# Editing a minibinder against a Chitinophaga ECF sigma factor

## The starting design

The starting design was a helical minibinder of 63 residues. Its target was an RNA polymerase sigma-70 factor of the ECF subfamily from Chitinophaga, possibly only one domain of it.

Target sequence: MVESVTYLLNRIAYLRDEKAYQSIFLHFHPRLFRFCFSVLKDAEASEEIVSDILLKVWTMDHRLNFIEDIELYLFRAAKNACFTWISQQKRKATTALEDFDTADTNSSAENVYIRNETKREIEYAISTLPQQCQLVFRLAKEEGFSYKRIGAVLDISQNTIESHMRTALKRIRLQLQKYLEGRK

Starting binder sequence: MSEVDRLIRRLGKGRFDDDVEAIAELLEAIKRGEVSEETADRALDAIWAFLESLADDDDEEEE

The two are predicted to dock like this:
């Protein structure tokens, strides 16, 4: 039998079904981790955030039935937790920056691990977008969210989403066009 | 039915990640000389057409 997310959530809420929880965990963990890691560039922080969010699915018990859209709930929670983590790191970096000059080397390390030049160019274009623009693009193209759902995750209008998508696609196009021209 | 011809036909029809993979594989095949000049030209034309389709969500009349 094909198990739906709604079916599994009902088994968790009413039956405390640990196998249903494991299925939910396996379904959402890699997606939430990818989303968090794309923003944070920190695997340990991303894993901690995702684990905490998914633990709440278990501990919400019967309150799971009040969530109409679990996918939206989880991604909104991930976005909020990532912003909190960034704010905390910014305070730490500001204190450390009285002694140091930068705190954003993690995105450079990720680019080094991408061996294919084309993929590296695309990831560079995406990762250098302004933060909200990058989140809009990744939710649309990596997670397949509609603009309505993206607006619900990020609390922004459809017009703002459309503007961010145009910016992101134009940036990717220009990066690849320059790359293709430079290969001649 | 080369793998290059399959990648050309697939481009723009799937998920963005799949399109990224296709472009990467096509450019590597061209770089390695694994394709004829004619096939390389077709692959590059397809890649440029795909990149222009990304811009179709942009305001093209801005020129």
């Amino acid at each position: 039998m094909v198990e739906s997310v709604t079916y599994l959530l009902n088994r968790i809420a009413y039956l405390r079904d640990e196998k249903a929880y494991q299925s939910i965990f396996l379904h959402f963990h890699p997606r939430l981790f990818r989303f968090c890691f794309s923003v944070l560039k920190d695997a340990e922080a991303s894993e901690e955030i995702v684990s905490d969010i998914l633990l709440k699915v278990w501990t919400m018990d019967h309150r799971l039935n009040f969530i109409e859209d679990i996918e939206l709930y989880l991604f909104r929670a991930a976005k909020n937790a990532c912003f909190t983590w960034i704010s905390q790191q910014k305070r730490k970096a500001t204190t450390a920056l009285e002694d140091f000059d930068t705190a954003d080397t993690n995105s450079s390390a990720e680019n080094v691990y991408i061996r294919n030049e084309t993929k590296r160019e695309i990831e560079y274009a995406i990762s250098t977008l302004p933060q909200q623009c990058q989140l809009v693009f990744r939710l649309a193209k990596e997670e397949g969210f509609s603009y309505k759902r993206i607006g619900a995750v990020l609390d922004i209008s459809q017009n703002t989403i459309e503007s961010h998508m145009r910016t992101a696609l134009k940036r990717i196009r220009l990066q690849l066009q320059k790359y293709l021209e430079g290969r001649k | 039915m080369s793998e290059v011809d399959r990648l050309i036909r697939r481009l723009g029809k799937g998920r963005f990640d799949d399109d990224v993979e296709a472009i990467a594989e096509l450019l590597e095949a061209i770089k390695r000389g694994e394709v004829s000049e004619e096939t390389a030209d077709r692959a590059l034309d397809a890649i440029w057409a795909f990149l222009e389709s990304l811009a179709d969500d942009d305001d093209e009349e801005e020129e």

All structures and outcomes described here were computed, and none was measured in an experiment.

The binder met the target mainly through its second and third helices. On helix 2, Phe16 lay against the target's Ile122, Phe137 and Lys141, while Val20, Ile23 and Ala24 covered the stretch from Thr118 to Ile122. Binder Glu21 formed a salt bridge with target Lys119. Binder Leu27 rested on Thr118, Tyr179 and Leu180, with a backbone hydrogen bond to Arg183.

On helix 3, Trp48, Leu51 and Leu54 followed the target's surface from Glu181 back to Leu169. Just beyond that helix, Asp58 reached the target's Arg166.

Each round edited the running best and was compared with it. Edits came in pairs, so their separate effects could only be inferred.

## Round 1: F16E+L51Y

F16E+L51Y was predicted to weaken binding greatly, and the starting design stayed. The variant had no reliable placement on the target. Glutamate put a charge where the binder's Phe16 ring had met target Ile122 and Phe137, probably a costly place to shed water. Tyrosine may also have been too bulky for Leu51's spot against the target's Arg173 and Leu176.

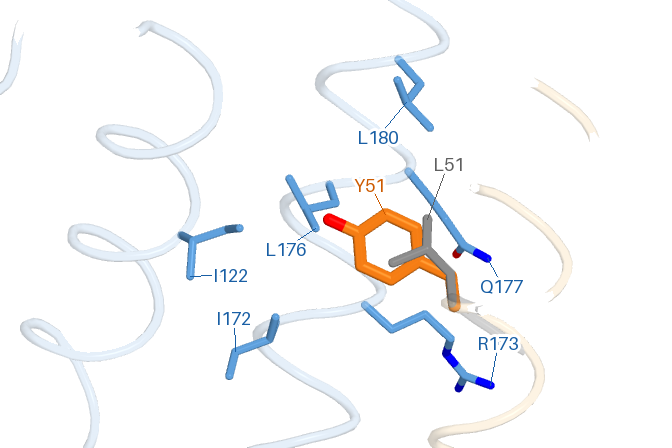
L51Y is overlaid on the earlier pose near target Arg173 and Leu176, with the old side chain gray, the new one orange and target residues blue. Each close-up shows one of several predicted models, with close polar atoms joined by dashes; the text counts only contacts that most of the models share.

## Round 2: F16Q+V20A

With F16Q+V20A, predicted binding fell steeply, and the pair was dropped. Both original side chains had touched the target's Ile122. Glutamine is polar and alanine is small, so together they likely left that hydrophobic patch poorly covered, though the pose was too uncertain to confirm it.

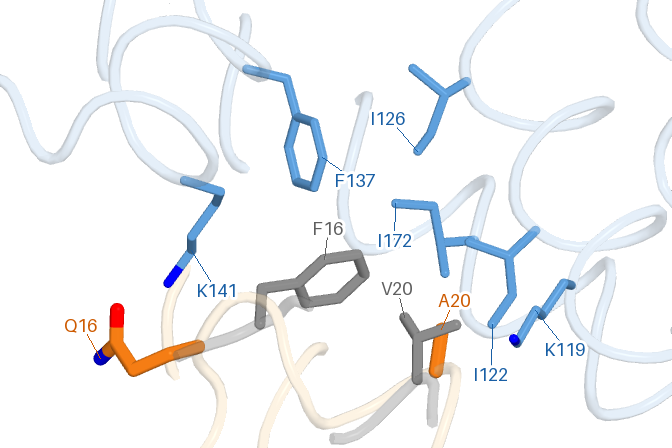
F16Q and V20A are overlaid on the earlier pose beside target Ile122, Phe137 and Lys141.

## Round 3: E21K+L27N

E21K+L27N was predicted to be harmful and was not kept. No dependable pose emerged. Lysine at binder position 21 would face the target's Lys119 with a like charge, in place of a salt bridge. Asparagine is about leucine's size, but its amide seemed a poor partner for the target's Tyr179 ring and Leu180.

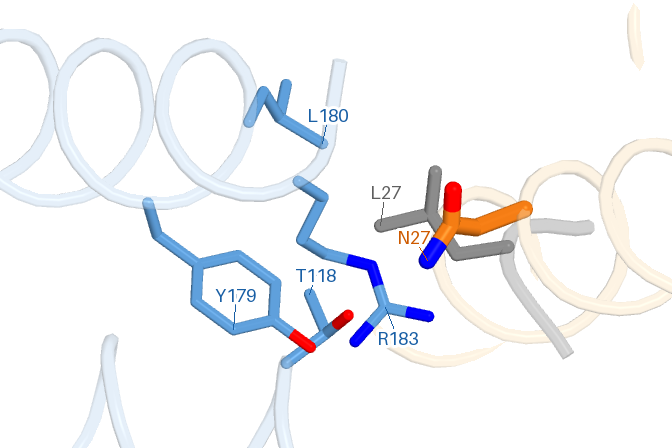
L27N is shown with target Thr118, Tyr179, Leu180 and Arg183.

## Round 4: I23P+L54R

The edits I23P+L54R reduced predicted binding severely and were discarded. The binder's position became uncertain. Proline lacks the backbone NH that a helix needs, so it may have distorted helix 2 where Ile23 had met target Thr118. Arginine replaced a leucine that had rested on target Leu169, bringing positive charge to an already basic area.

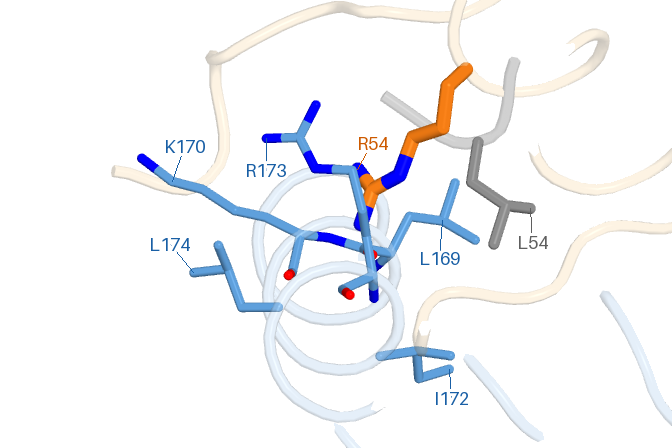
L54R is overlaid on the earlier pose near target Leu169, Lys170 and Arg173.

## Round 5: A55G+D57E

A55G+D57E was predicted to be harmless but no real help, so the starting design remained the running best. Binder Ala55 had only grazed target Arg173, and glycine grazed Arg166 and Leu169 instead. Binder Asp57 had brushed Leu169, while glutamate found no lasting partner. Such marginal contacts probably left little to gain or lose.

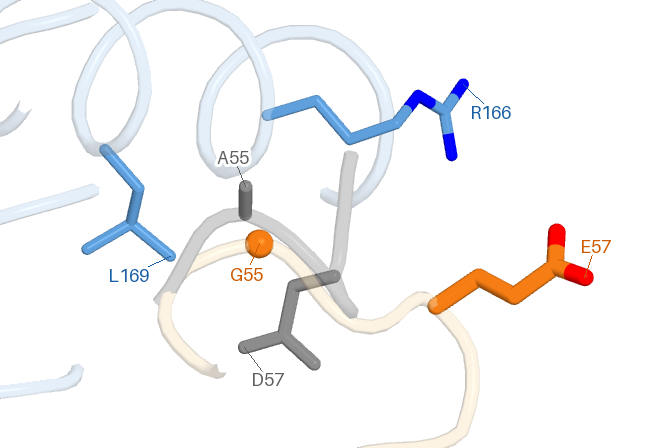
A55G and D57E are shown near target Arg166 and Leu169, with the old binder laid onto the new pose.

## Round 6: R15L+K31N

After R15L+K31N, predicted binding was reduced, and neither edit was retained. The variant could not be placed with confidence. Binder Arg15 had had no stable partner on the target, and Lys31 had only skimmed the target's Glu117 and Arg183. Those faint contacts did not explain the loss.

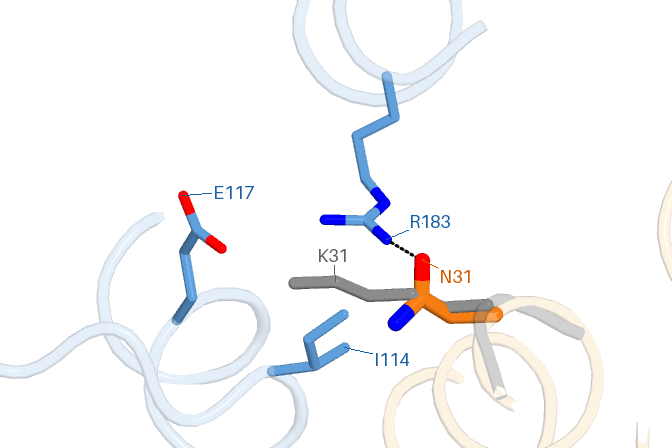
K31N is shown with target Ile114, Glu117 and Arg183.

## Round 7: L27Q+D58W

L27Q+D58W was predicted to weaken binding and was set aside, again without a trustworthy pose. Like asparagine before it, glutamine offered a polar amide to the target's Tyr179 and Leu180. Tryptophan at binder position 58 removed a negative charge beside target Arg166 and added considerable bulk. Either could have been responsible.

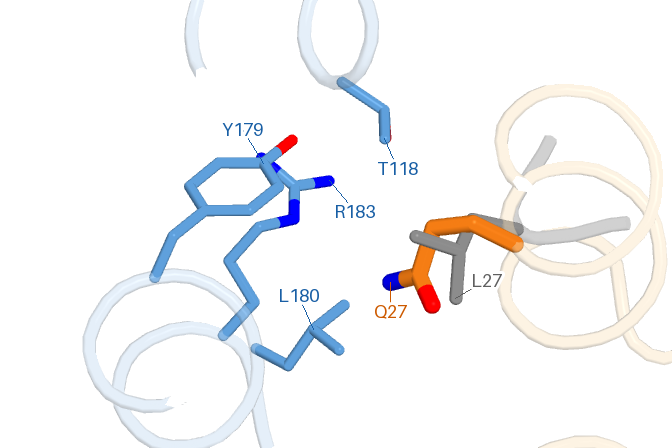
L27Q is shown against target Thr118, Tyr179 and Leu180.

## Round 8: L27V+A40E

L27V+A40E was predicted to strengthen binding, and the variant became the running best. Valine kept the leucine's contacts with target Thr118, Tyr179 and Leu180, though the backbone hydrogen bond to Arg183 disappeared. Binder Glu40 formed a salt bridge with target Lys184, where alanine had made no lasting contact.

The pose also shifted. Binder Trp48 gained the target's Arg173 and Leu176, Leu54 gained Lys141, and Leu51 left Leu176. A shorter hydrophobic side chain may have let the helices settle differently, but its effect could not be separated from that of the salt bridge.

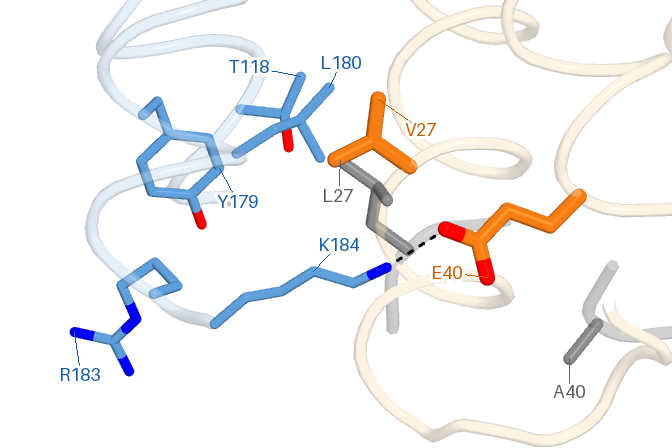
L27V and A40E are shown with target Thr118, Tyr179, Leu180 and Lys184.

## Round 9: V27I+W48Y

The pair V27I+W48Y was predicted to be harmful, so Val27 and Trp48 stayed. Isoleucine held on to target Thr118 and Leu180 but lost Tyr179. Tyrosine reached only Leu180, whereas tryptophan had also spanned Arg173, Leu176 and Gln177. As the binder moved, its Leu54 and Ala55 came away from the target's Lys141 and Arg166. The smaller ring apparently could not cover the same surface.

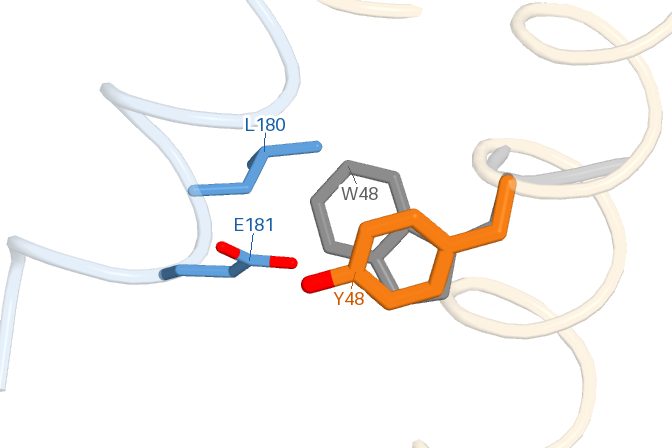
W48Y is shown near target Leu180 and Glu181, with the old binder laid onto the new pose.

## Round 10: V20H+D57W

V20H+D57W cut predicted binding sharply and was rejected. Binder Val20 had fitted against the target's Lys119 and Ile122, where a larger, more polar histidine may not have been accommodated. Asp57 had been free of the target, and with no credible pose the part played by its replacement was unknown.

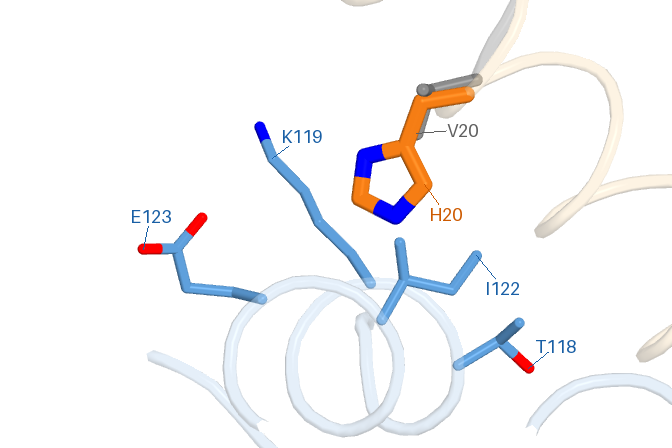
V20H is shown among target Thr118, Lys119, Ile122 and Glu123.

## Round 11: K31D+D57N

Predicted binding under K31D+D57N was reduced, leaving the running best as it was. Binder Lys31 had lain against target Tyr179 and Arg183, despite sharing the arginine's charge. Aspartate turned that repulsion into a salt bridge but gave up Tyr179, while Asn57 just brushed target Leu169.

In the shifted pose, binder Val27 lost Leu180, Trp48 lost Arg173 and Leu176, and Asp17 came close to the target's like-charged Glu142. These costs seemed to outweigh the new ion pair.

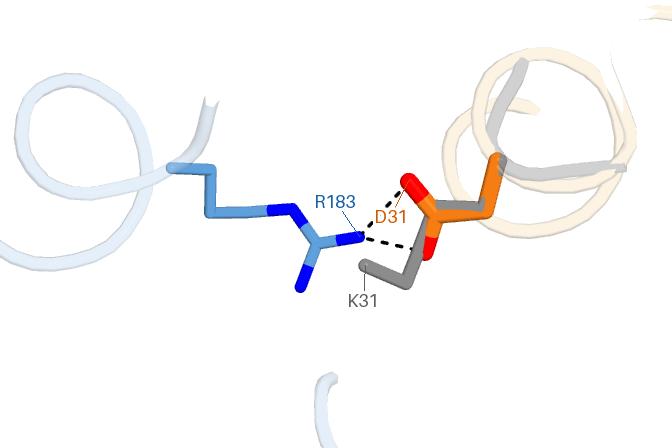
K31D is shown beside target Arg183, with the old binder laid onto the new pose.

## Round 12: V27L+K31W

V27L+K31W was predicted to weaken binding drastically and was not adopted. No convincing pose remained. Leucine had sat at binder position 27 in the starting design, which cast some suspicion on the rigid tryptophan replacing a flexible lysine. The two larger side chains may also have crowded each other around target Tyr179.

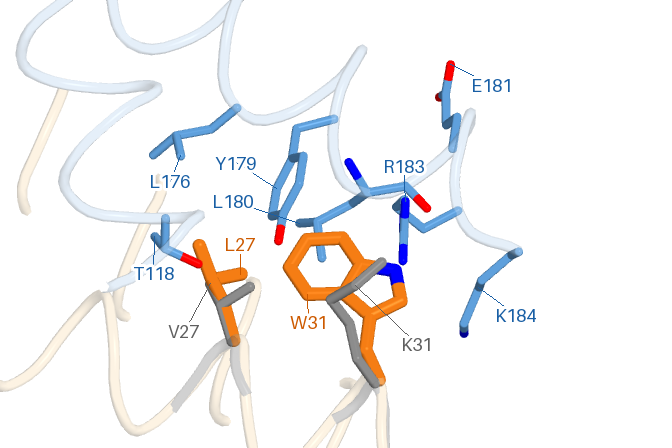
K31W and V27L are overlaid on the earlier pose around target Tyr179, Leu180 and Arg183.

## Round 13: K31R+D56H

With K31R+D56H, predicted binding was improved, and both edits were carried forward. Binder Arg31 kept the lysine's contacts with target Tyr179 and Arg183, added Leu180, and made hydrogen bonds to Tyr179, including its backbone. Arginine combines a long stem with a flat head rich in hydrogen-bond donors, which plausibly suited this site. Position 56 stayed clear of the target before and after, although an indirect effect remained possible.

Elsewhere, binder Glu28 gained a hydrogen bond to the target's Thr118 backbone, Ile30 reached Leu180 and Asp59 met Tyr147. Binder Val20 lost Ile122, and Trp48 lost Leu180.

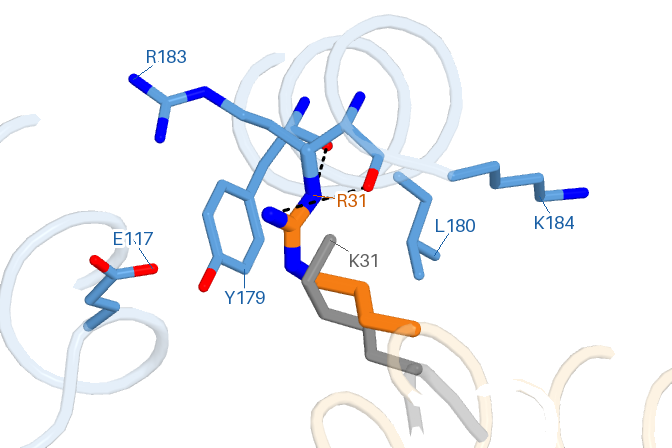
K31R is shown with target Tyr179, Leu180 and Arg183.

## Round 14: A24Q+L51E

A24Q+L51E was predicted to be very harmful and went no further. The variant had no well-defined pose. Binder Ala24 had sat close against target Thr118 and Lys119, probably with little room for glutamine. Leu51 had been lying on the target's Ile172 and Arg173. Glutamate could in principle pair with that arginine, but would make a poor neighbour for the isoleucine.

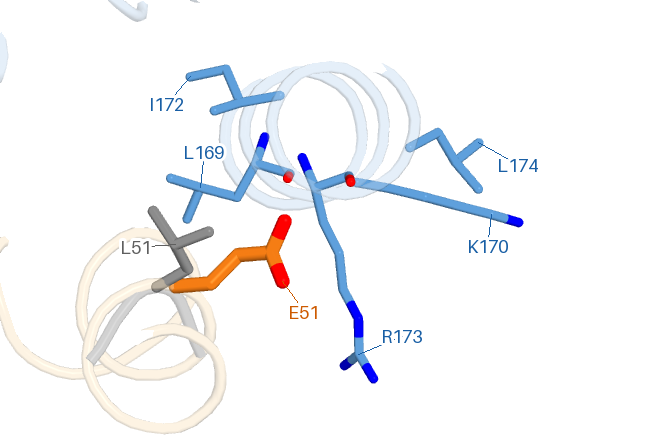
L51E is overlaid on the earlier pose near target Leu169, Ile172 and Arg173.

## Round 15: W48D+E63F

For W48D+E63F, predicted binding was greatly reduced, and the pair was abandoned. Binder Asp48 formed a salt bridge with target Arg173 and a hydrogen bond with Gln177, but lacked the tryptophan's contact with Leu176. The pose moved, taking binder Val27 off Thr118 and Tyr179. Position 63 had no steady partner with either residue. Polar bonds apparently could not substitute for the broad indole ring.

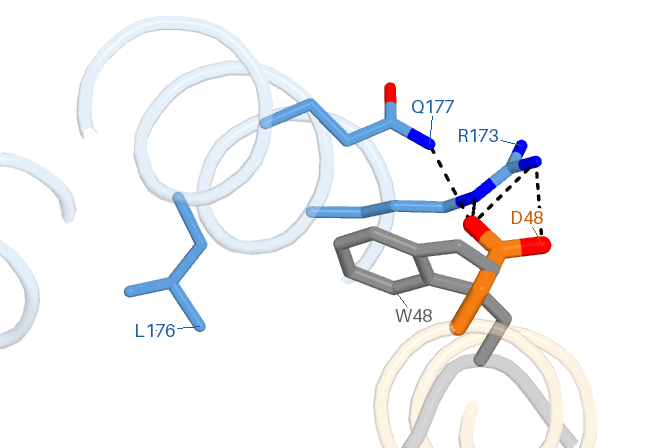
W48D is shown with target Arg173, Leu176 and Gln177.

## Round 16: V27S+W48I

V27S+W48I was predicted to weaken binding substantially, so the running best stood. The binder's placement was doubtful. Serine offered little nonpolar surface to target Tyr179 and Leu180. Isoleucine kept binder position 48 hydrophobic but was probably too small to stretch from the target's Arg173 to Gln177.

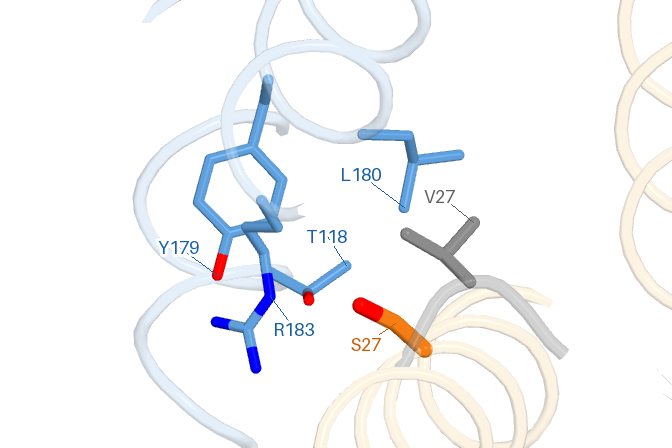
V27S is shown near target Thr118, Tyr179 and Leu180.

## Round 17: L44F+L51Q

L44F+L51Q brought a large drop in predicted binding and was not kept. Binder Leu44 had only glanced off target Leu180, and without a secure pose the effect of phenylalanine was unclear. Glutamine removed Leu51's nonpolar contact with the target's Ile172 and Arg173. Tyrosine, glutamate and glutamine had all accompanied large losses here, suggesting a preference for an aliphatic side chain.

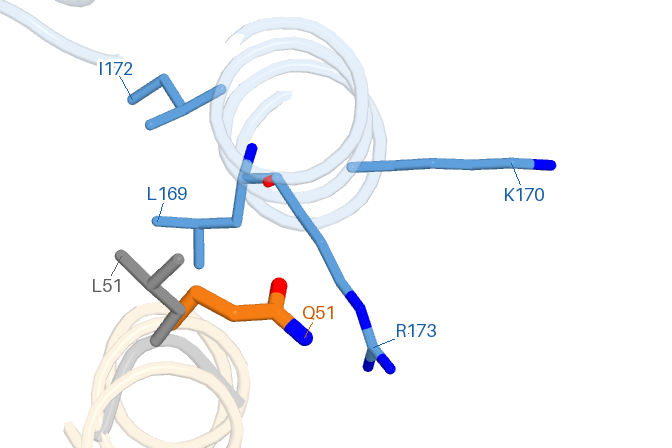
L51Q is overlaid on the earlier pose beside target Ile172 and Arg173.

## Round 18: F16W+D57P

F16W+D57P was predicted to be helpful and gave a new running best. Binder Trp16 retained the phenylalanine's contacts with target Phe137 and Lys141 and extended to Ile172. The larger ring probably filled this hydrophobic patch more fully, consistent with the losses seen with glutamate and glutamine.

Binder Pro57 lightly touched target Tyr147, while Asp59 lost its contact there. Proline is easier to accommodate in a loop than within a helix, and it may have contributed too.

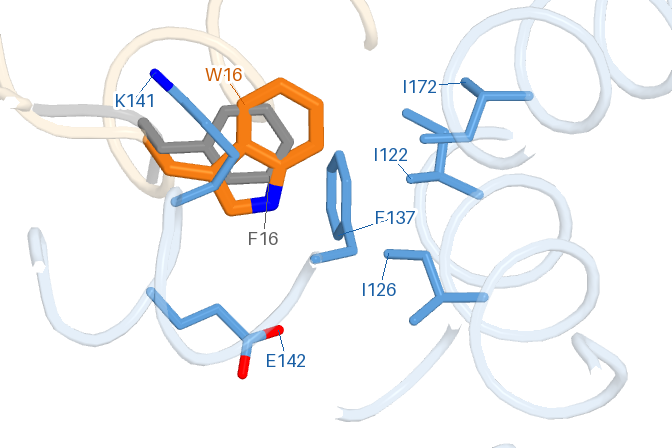
F16W is shown with target Phe137, Lys141 and Ile172.

## The final design

The best design overall came from round 18 and carried F16W+L27V+K31R+A40E+D56H+D57P. Its predicted binding was far better than that of the starting design, and its interface was modelled with confidence.

Final binder sequence: MSEVDRLIRRLGKGRWDDDVEAIAELVEAIRRGEVSEETEDRALDAIWAFLESLAHPDDEEEE

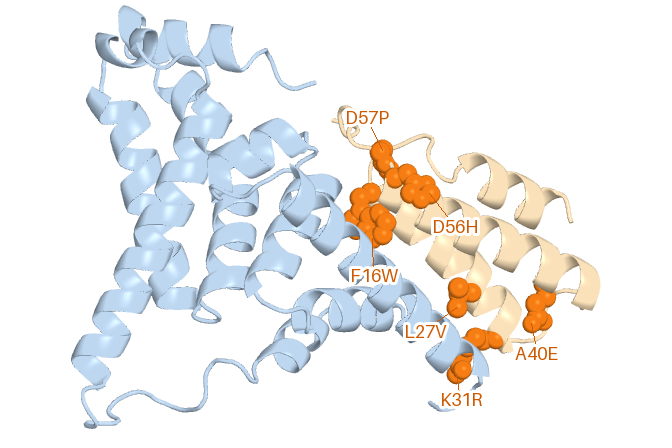
The whole final complex is shown with the target pale blue, the binder pale orange and the side chains that differ from the start as orange spheres.

## What this target wants from a binder

The predictions favor hydrophobic side chains of well-matched size along helices 2 and 3. Tryptophan suits binder position 16, against the target's Phe137, Lys141 and Ile172, and position 48, across Arg173, Leu176, Gln177 and Leu180. Compact valine suits position 27, against Thr118, Tyr179 and Leu180. Val20 and Ala24 keep the face toward the target's Lys119 small and nonpolar, while Leu51 meets Arg173 and Leu54 meets Lys141 and Leu169.

Around this core, the models favor arginine at binder position 31, hydrogen-bonded to the target's Tyr179 backbone. Binder Glu21 pairs with Lys119, and Glu28 bonds with Thr118 and Tyr179. The salt bridge from Glu40 was not among the final contacts, so its value is less certain.

The predictions argue against polar or charged replacements at binder positions 16, 27, 51 and 54, a smaller residue at 48, added bulk at 20 or 24, and proline within helix 2. They also discourage trading close packing for a salt bridge, as with aspartate at 31 or 48. Because every edit had a partner, each of these preferences remains an inference.